The nanobody in this study covered a patch of the bacterial cell division protein FtsN made of one face of a helix and the loop and strand that follow it. Small and aromatic side chains offered nonpolar surface in the middle, with charged groups on either side.

Target sequence: MQPKPQETAKAKPAEKASSQRWMVQCGSFKGTDQAESVRAGLAFEGFESRITTGGGWNRVVIGPYKDRASADSTLKRLRSSGHSSCIPLSVGG

Starting nanobody: QVQLQESGGGLVQAGGSLRLSCAVSGITFSEASFYWYRQAPGKQRELVAIIFSSGSAYYADSAKGRFTISRDNTKNTVYLQMDNLKPEDTAVYYCNAYREDVRYWGQGTQVTVSS

Residues are numbered sequentially along each chain, not by an antibody scheme. All structures were modeled, so every effect on binding is a prediction rather than a measurement.

At the start, the binder's framework residues L47 and A60 and its CDR2 residue I50 gathered around target F44, with L47 also reaching A43 and I50 reaching A40. Binder F52 and Y58 lay along the helix, while S54 and S56 hydrogen-bonded to target E36. From CDR3, R103 formed a salt bridge with target E48. Each candidate was made by editing the best binder so far, called the reference, and was compared with it.

## Candidate 1: S56T

S56T, in CDR2, scored below the reference. Threonine kept a hydroxyl but only grazed target E36, where serine had made a hydrogen bond, and binder Y58 also lost its packing against E36. The added methyl group may have hindered the hydroxyl's approach.

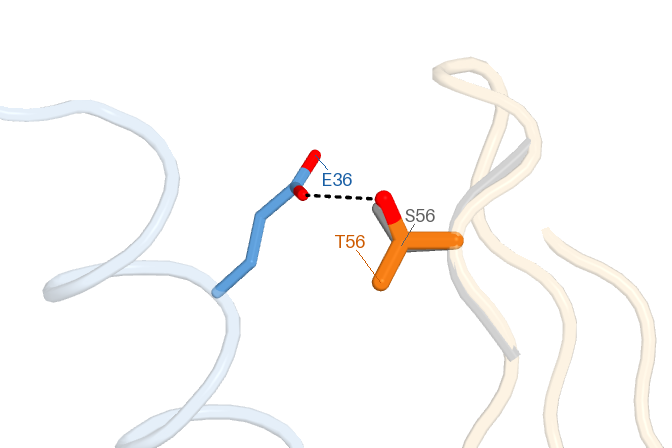
S56T beside target E36, with the old side chain in gray, the new one in orange and target residues in blue. Each close-up shows one of several predicted models, with close polar atoms joined by dashes; a bond that most other predictions lack is treated as absent in the text.

## Candidate 2: F52I+S56H

F52I+S56H was predicted to diminish binding sharply. Phenylalanine had covered target E36, R39 and A40, whereas isoleucine reached only E36. Histidine gave up the serine's bond to E36 for a glancing contact with target D33, and binder Y58 lost its hydrogen bond to the backbone of target S37. Either edit could have loosened CDR2's hold.

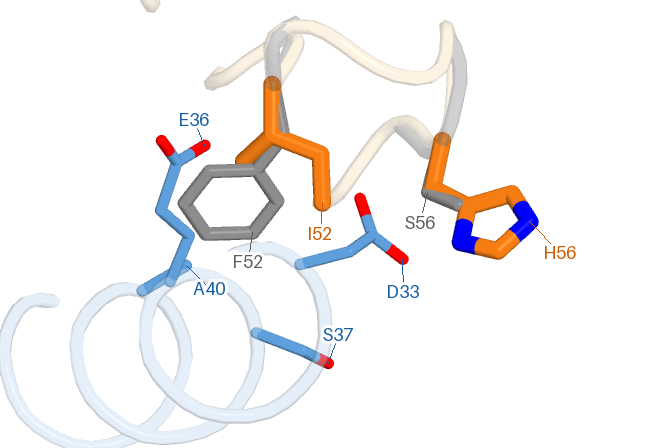
F52I+S56H with target D33, E36, S37 and A40.

## Candidate 3: Y35V

Y35V, in CDR1, made the nanobody much less likely to bind, by the model. The tyrosine had only brushed target R39, yet with valine no reliable complex emerged. So light a contact does not explain the result; the ring may have supported neighboring binder side chains.

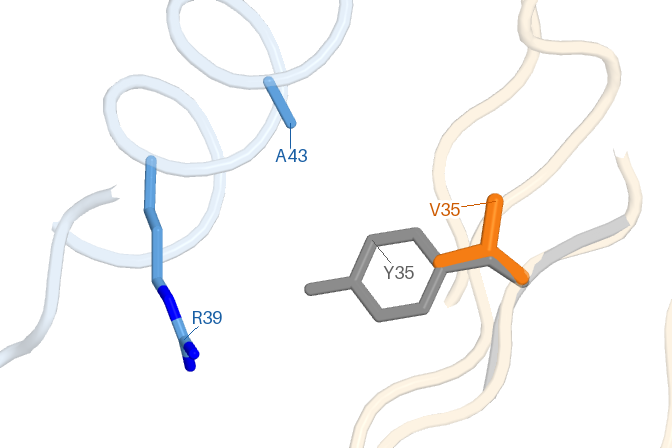
Y35V overlaid on the reference pose, near target R39 and A43.

## Candidate 4: Y58F+R103H

Y58F+R103H was predicted to be advantageous and became the reference. Without its hydroxyl, the ring at binder position 58 lost the bond to the target S37 backbone, but it still lay against E36, S37 and A40 and now met F44 too. Histidine replaced the salt bridge to target E48 with a hydrogen bond and packing. Closer fit may have outweighed the lost polar interactions, though neither edit was tested alone.

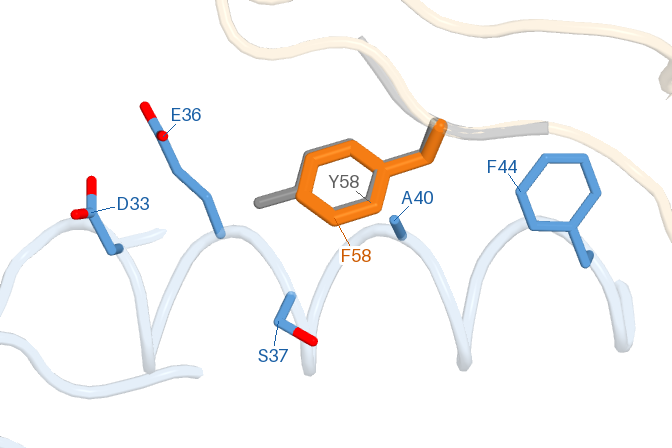
Y58F among target D33, E36, S37, A40 and F44.

## Candidate 5: S56A+D101E

S56A+D101E scored below the reference. In CDR3, the longer glutamate formed a salt bridge with target R50, which aspartate had hardly reached. Alanine, however, could not hydrogen-bond to target E36, and that loss plausibly cost more than the new charge pair returned.

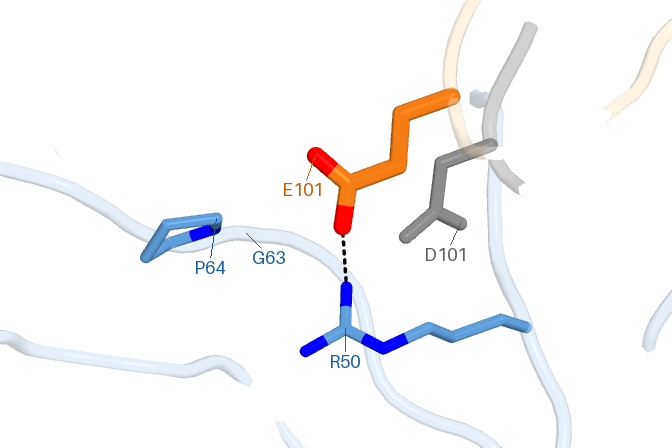
D101E with target R50, G63 and P64.

## Candidate 6: F52K+S56R

The model rated F52K+S56R as severely damaging. The ring that had covered target E36, R39 and A40 was gone, as was the serine bonded to E36, and the binder could not be placed with confidence. Positive charges might seem suited to an acidic neighbor, but flexible chains were probably poor substitutes for a flat ring and a short hydrogen-bond donor.

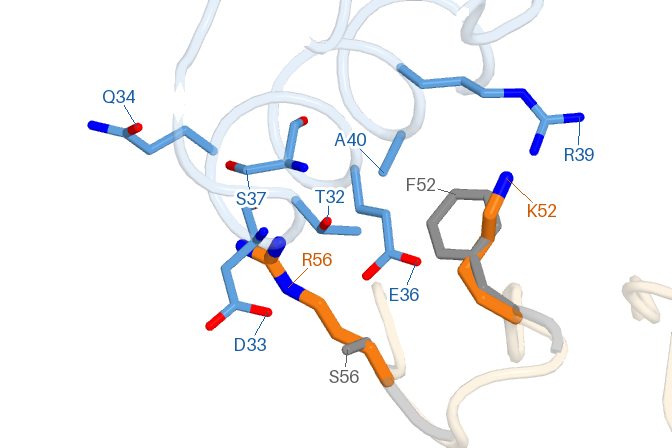
F52K+S56R overlaid on the reference pose, along the target surface that includes D33, E36, R39 and A40.

## Candidate 7: Y35L+I50G

Y35L+I50G scored far below the reference, in which Y35 hydrogen-bonded to target R39 and I50 rested on target A40 and F44. No dependable pose remained. Leucine cannot make that bond, and glycine presumably left a cavity over the nonpolar center.

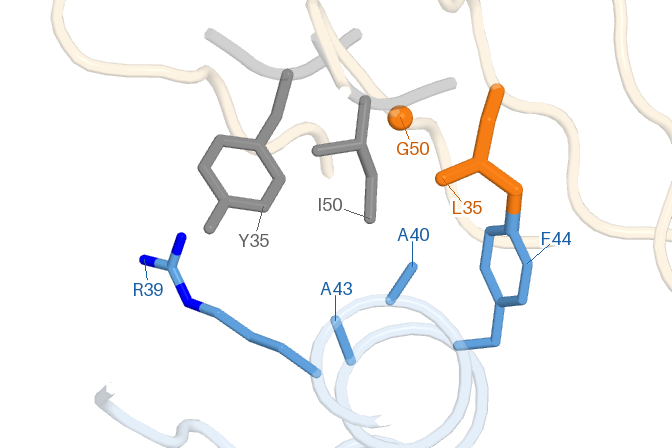
Y35L+I50G near target R39, A40, A43 and F44.

## Candidate 8: I50R+Y59A

With I50R+Y59A, binding became far less likely, by the model, and the pose was uncertain. Binder Y59 had only skimmed target F44, while I50 had been seated against A40 and F44. Forcing a long, charged arginine into that nonpolar space was a likely cause, although losing the tyrosine may have contributed.

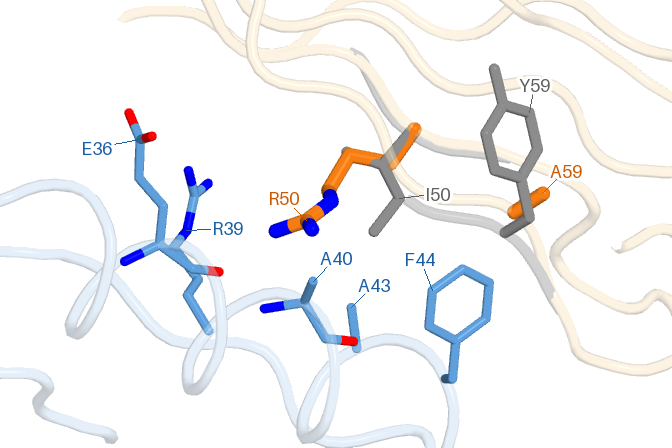
I50R+Y59A overlaid on the reference pose, facing target E36, R39, A40, A43 and F44.

## Candidate 9: F52Y

F52Y was predicted to boost binding and was carried forward. Tyrosine preserved the ring's contacts with target E36, R39 and A40 and added a hydrogen bond to the backbone of A40. Elsewhere, binder Y98 came to rest against target E48. The gain probably reflected adding a polar anchor without sacrificing packing.

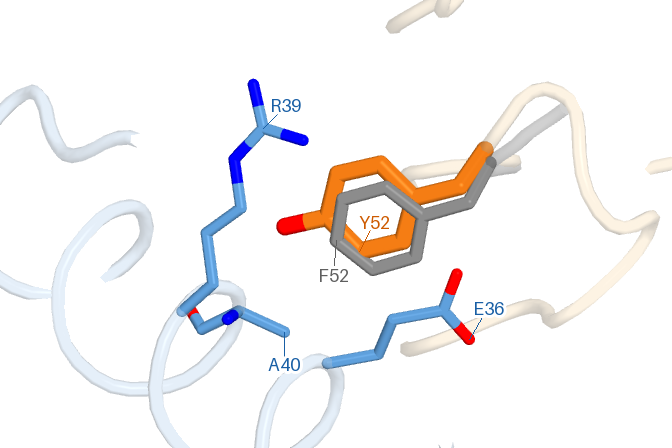
F52Y against target E36, R39 and A40.

## Candidate 10: F58E

F58E was predicted to be highly damaging. Glutamate hydrogen-bonded to target S37 and touched F44, but no longer covered E36 and A40, and the nanobody shifted. Binder S33, Y35 and L47 gained contacts with target E36, R39 and A40, respectively. Meanwhile binder I50 left target F44, and Y52 lost both R39 and its backbone bond to A40. The ring at 58 apparently helped keep CDR2 aligned on the helix.

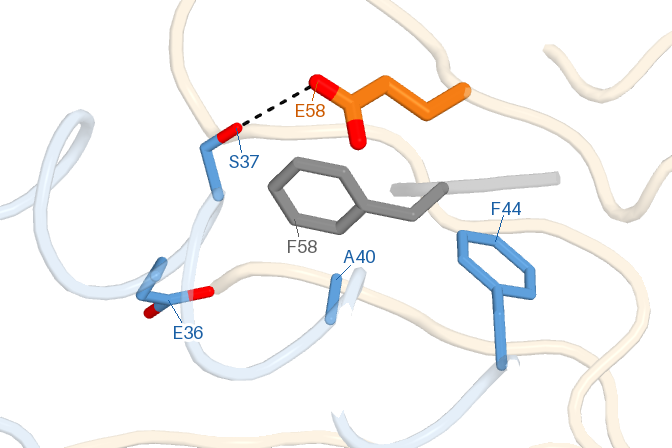
F58E with target E36, S37, A40 and F44.

## Candidate 11: S54R

S54R, in CDR2, was predicted to be tolerated, scoring about level with the reference, and was not kept. In place of serine's hydrogen bond to target E36, arginine made salt bridges with D33 and E36 and leaned on T32. At the rim of the site, the cost of ordering and desolvating a long side chain may have canceled the benefit.

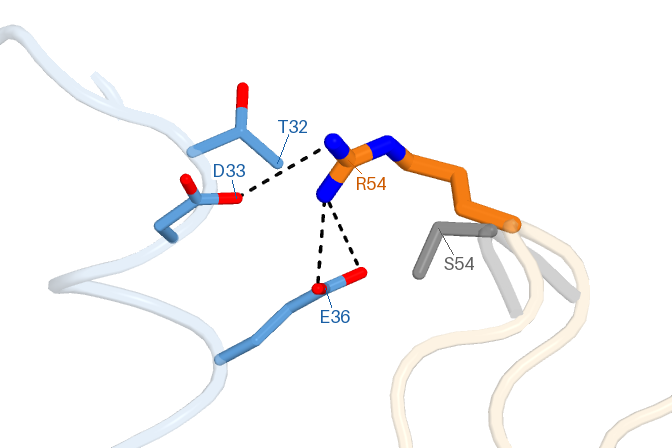
S54R beside target T32, D33 and E36.

## Candidate 12: S56Y+Y98R

S56Y+Y98R left the nanobody less likely to bind, by the model. The new tyrosine lay against target D33 instead of bonding to E36. Arginine in CDR3 kept the old packing on target E48, adding a salt bridge to it and a hydrogen bond to the S49 backbone, but came close to the positive R39. Repulsion there, the missing serine, or both could have offset those additions.

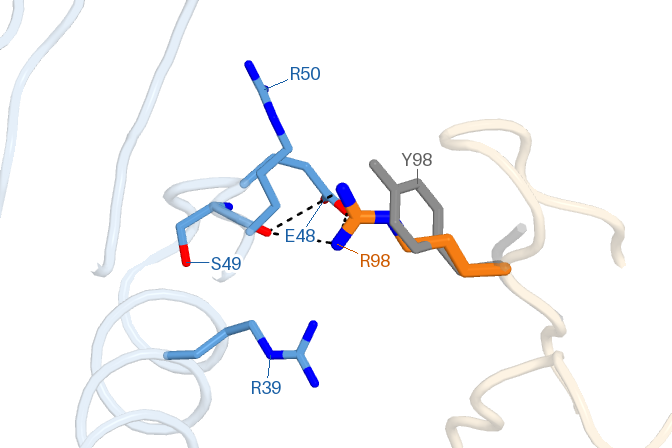
Y98R among target R39, E48, S49 and R50.

## Candidate 13: Y52W+S56Y

Y52W+S56Y was predicted to diminish binding. Tryptophan still covered target E36, R39 and A40, but hydrogen-bonded to E36 rather than the A40 backbone. Tyrosine at 56 traded serine's bond to E36 for one to target D33, packing against both. Binder Y35 gained a bond to target E48, yet F58 and A60 lost touch with target F44. The bulkier pair may have eased the binder away from that nonpolar anchor.

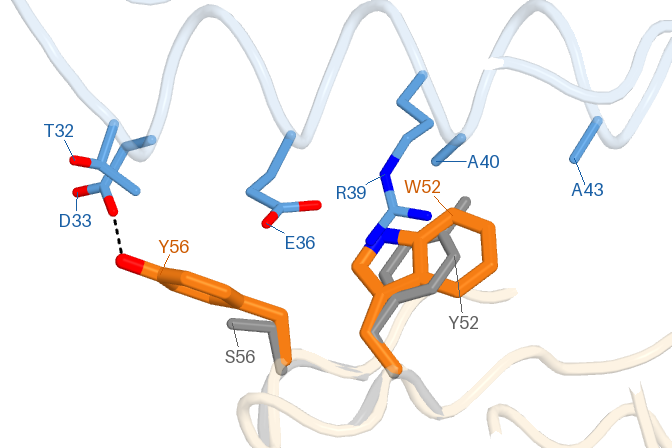
Y52W+S56Y with target T32, D33, E36, R39, A40 and A43.

## Candidate 14: I50F+S56K

I50F+S56K scored well below the reference and yielded no trustworthy complex. Phenylalanine is nonpolar, but may have been too large for the space isoleucine filled against target A40 and F44. Lysine also displaced the serine bonded to target E36, so the cause could not be assigned to one edit.

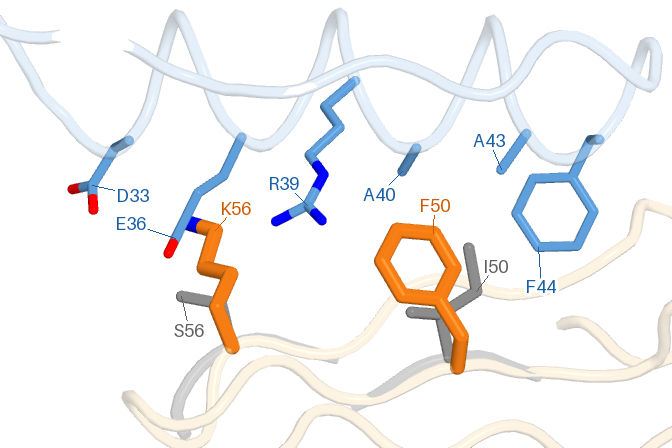
I50F+S56K overlaid on the reference pose, near target D33, E36, A40 and F44.

## Candidate 15: Y35D+Y98K

A steep fall in binding was predicted for Y35D+Y98K. The two tyrosines had lightly touched target R39 and packed against E48, respectively. Although each replacement carried the charge opposite to its neighbor, the model found no convincing pose. Charge matching apparently could not make up for removing the rings.

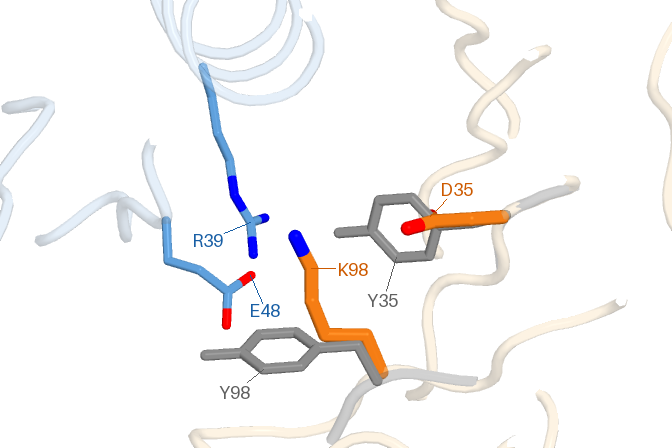
Y35D+Y98K overlaid on the reference pose, beside target R39 and E48.

## Candidate 16: Y98E+D101L

Y98E+D101L scored above the reference and replaced it. Glutamate gave up tyrosine's packing on target E48 and formed a salt bridge with R39. Leucine lay against target E48 and R50, where aspartate had held no lasting contact. The edits may have been complementary, with one pairing a charge and the other covering the hydrocarbon stems of two charged side chains.

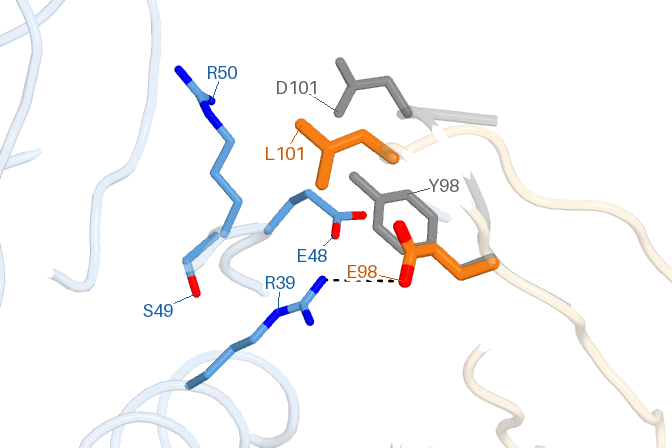
Y98E+D101L with target R39, E48, S49 and R50.

## Candidate 17: F58V+L101V

F58V+L101V was predicted to be strongly damaging, and no well-defined pose survived. Binder F58 had spanned target E36, S37, A40 and F44, and L101 had reached E48 and R50. Valine kept both positions nonpolar but was probably too short to preserve that coverage.

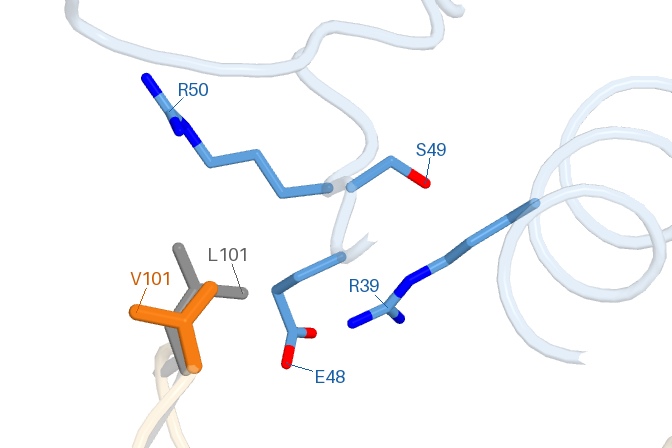
L101V overlaid on the reference pose, near target R39, E48, S49 and R50.

## Candidate 18: Y35S+L101E

By the model, Y35S+L101E was much less likely to bind, and its placement was unreliable. Serine removed the ring bordering target R39, and glutamate replaced the leucine lying on E48 and R50. Glutamate at 101 had paired with target R50 in candidate 5, whereas losing Y35 had been enough to unsettle candidate 3, which made Y35S the likelier cause.

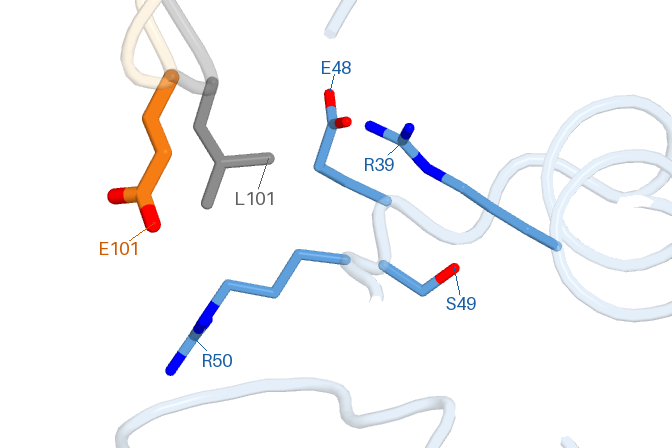
L101E overlaid on the reference pose, facing target R39, E48, S49 and R50.

## Candidate 19: Y52N+L101R

Y52N+L101R scored far below the reference. Asparagine bonded to target D33 instead of covering E36, R39 and A40, and arginine kept none of leucine's contacts with E48 and R50. The pose moved, parting binder S54 and S56 from target E36 and removing H103's packing on target E48. Weakening both ends of the interface probably allowed the drift.

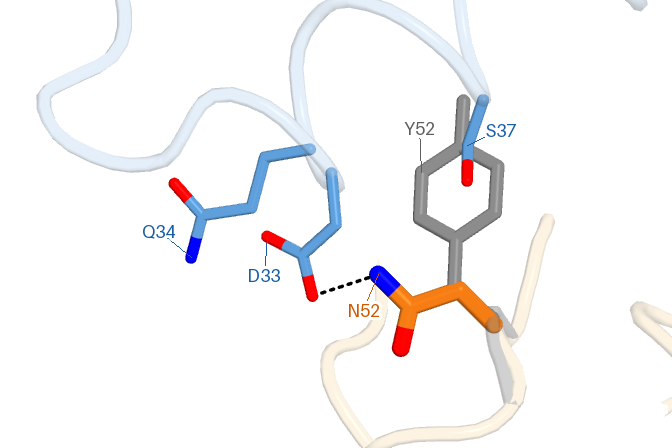
Y52N with target D33, Q34 and S37.

## What this surface asks of a binder

The best design overall was candidate 16, carrying F52Y, Y58F, Y98E, D101L and R103H. It scored far above the starting nanobody, and its interface was modeled with confidence.

Final nanobody: QVQLQESGGGLVQAGGSLRLSCAVSGITFSEASFYWYRQAPGKQRELVAIIYSSGSAFYADSAKGRFTISRDNTKNTVYLQMDNLKPEDTAVYYCNAERELVHYWGQGTQVTVSS

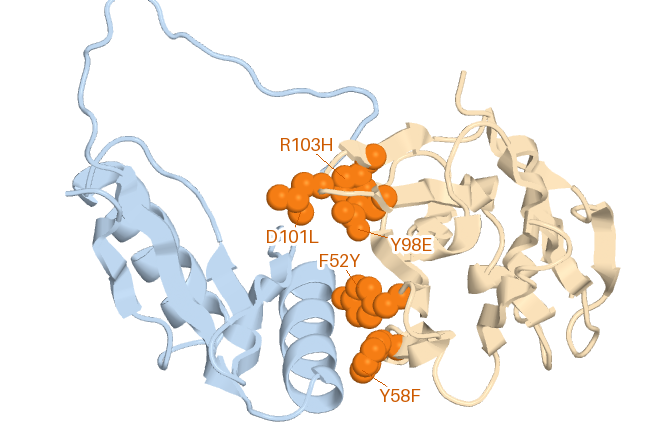
The final complex, with the target in pale blue, the binder in pale orange and side chains that differ from the start as orange spheres.

The predictions favor a close nonpolar fit over target A40, A43 and F44, supplied by binder L47, I50, F58 and A60. Isoleucine appears well sized for position 50. Positions 52 and 58 favor rings, with tyrosine at 52 also bonding to the target backbone. At target E36, they favor a small hydroxyl from binder S56, while position 54 accepts serine or arginine.

In CDR3, the favored combination is an acid at 98 facing target R39, leucine at 101 across target E48 and R50, and histidine at 103 against E48, although each arrived with a partner edit.

The predictions argue against replacing binder Y35 or S56, shrinking the rings at 52 and 58, or putting charge into the nonpolar center. Extra salt bridges alone did not ensure a better outcome, and the favored designs added contacts while keeping the packing on the helix intact.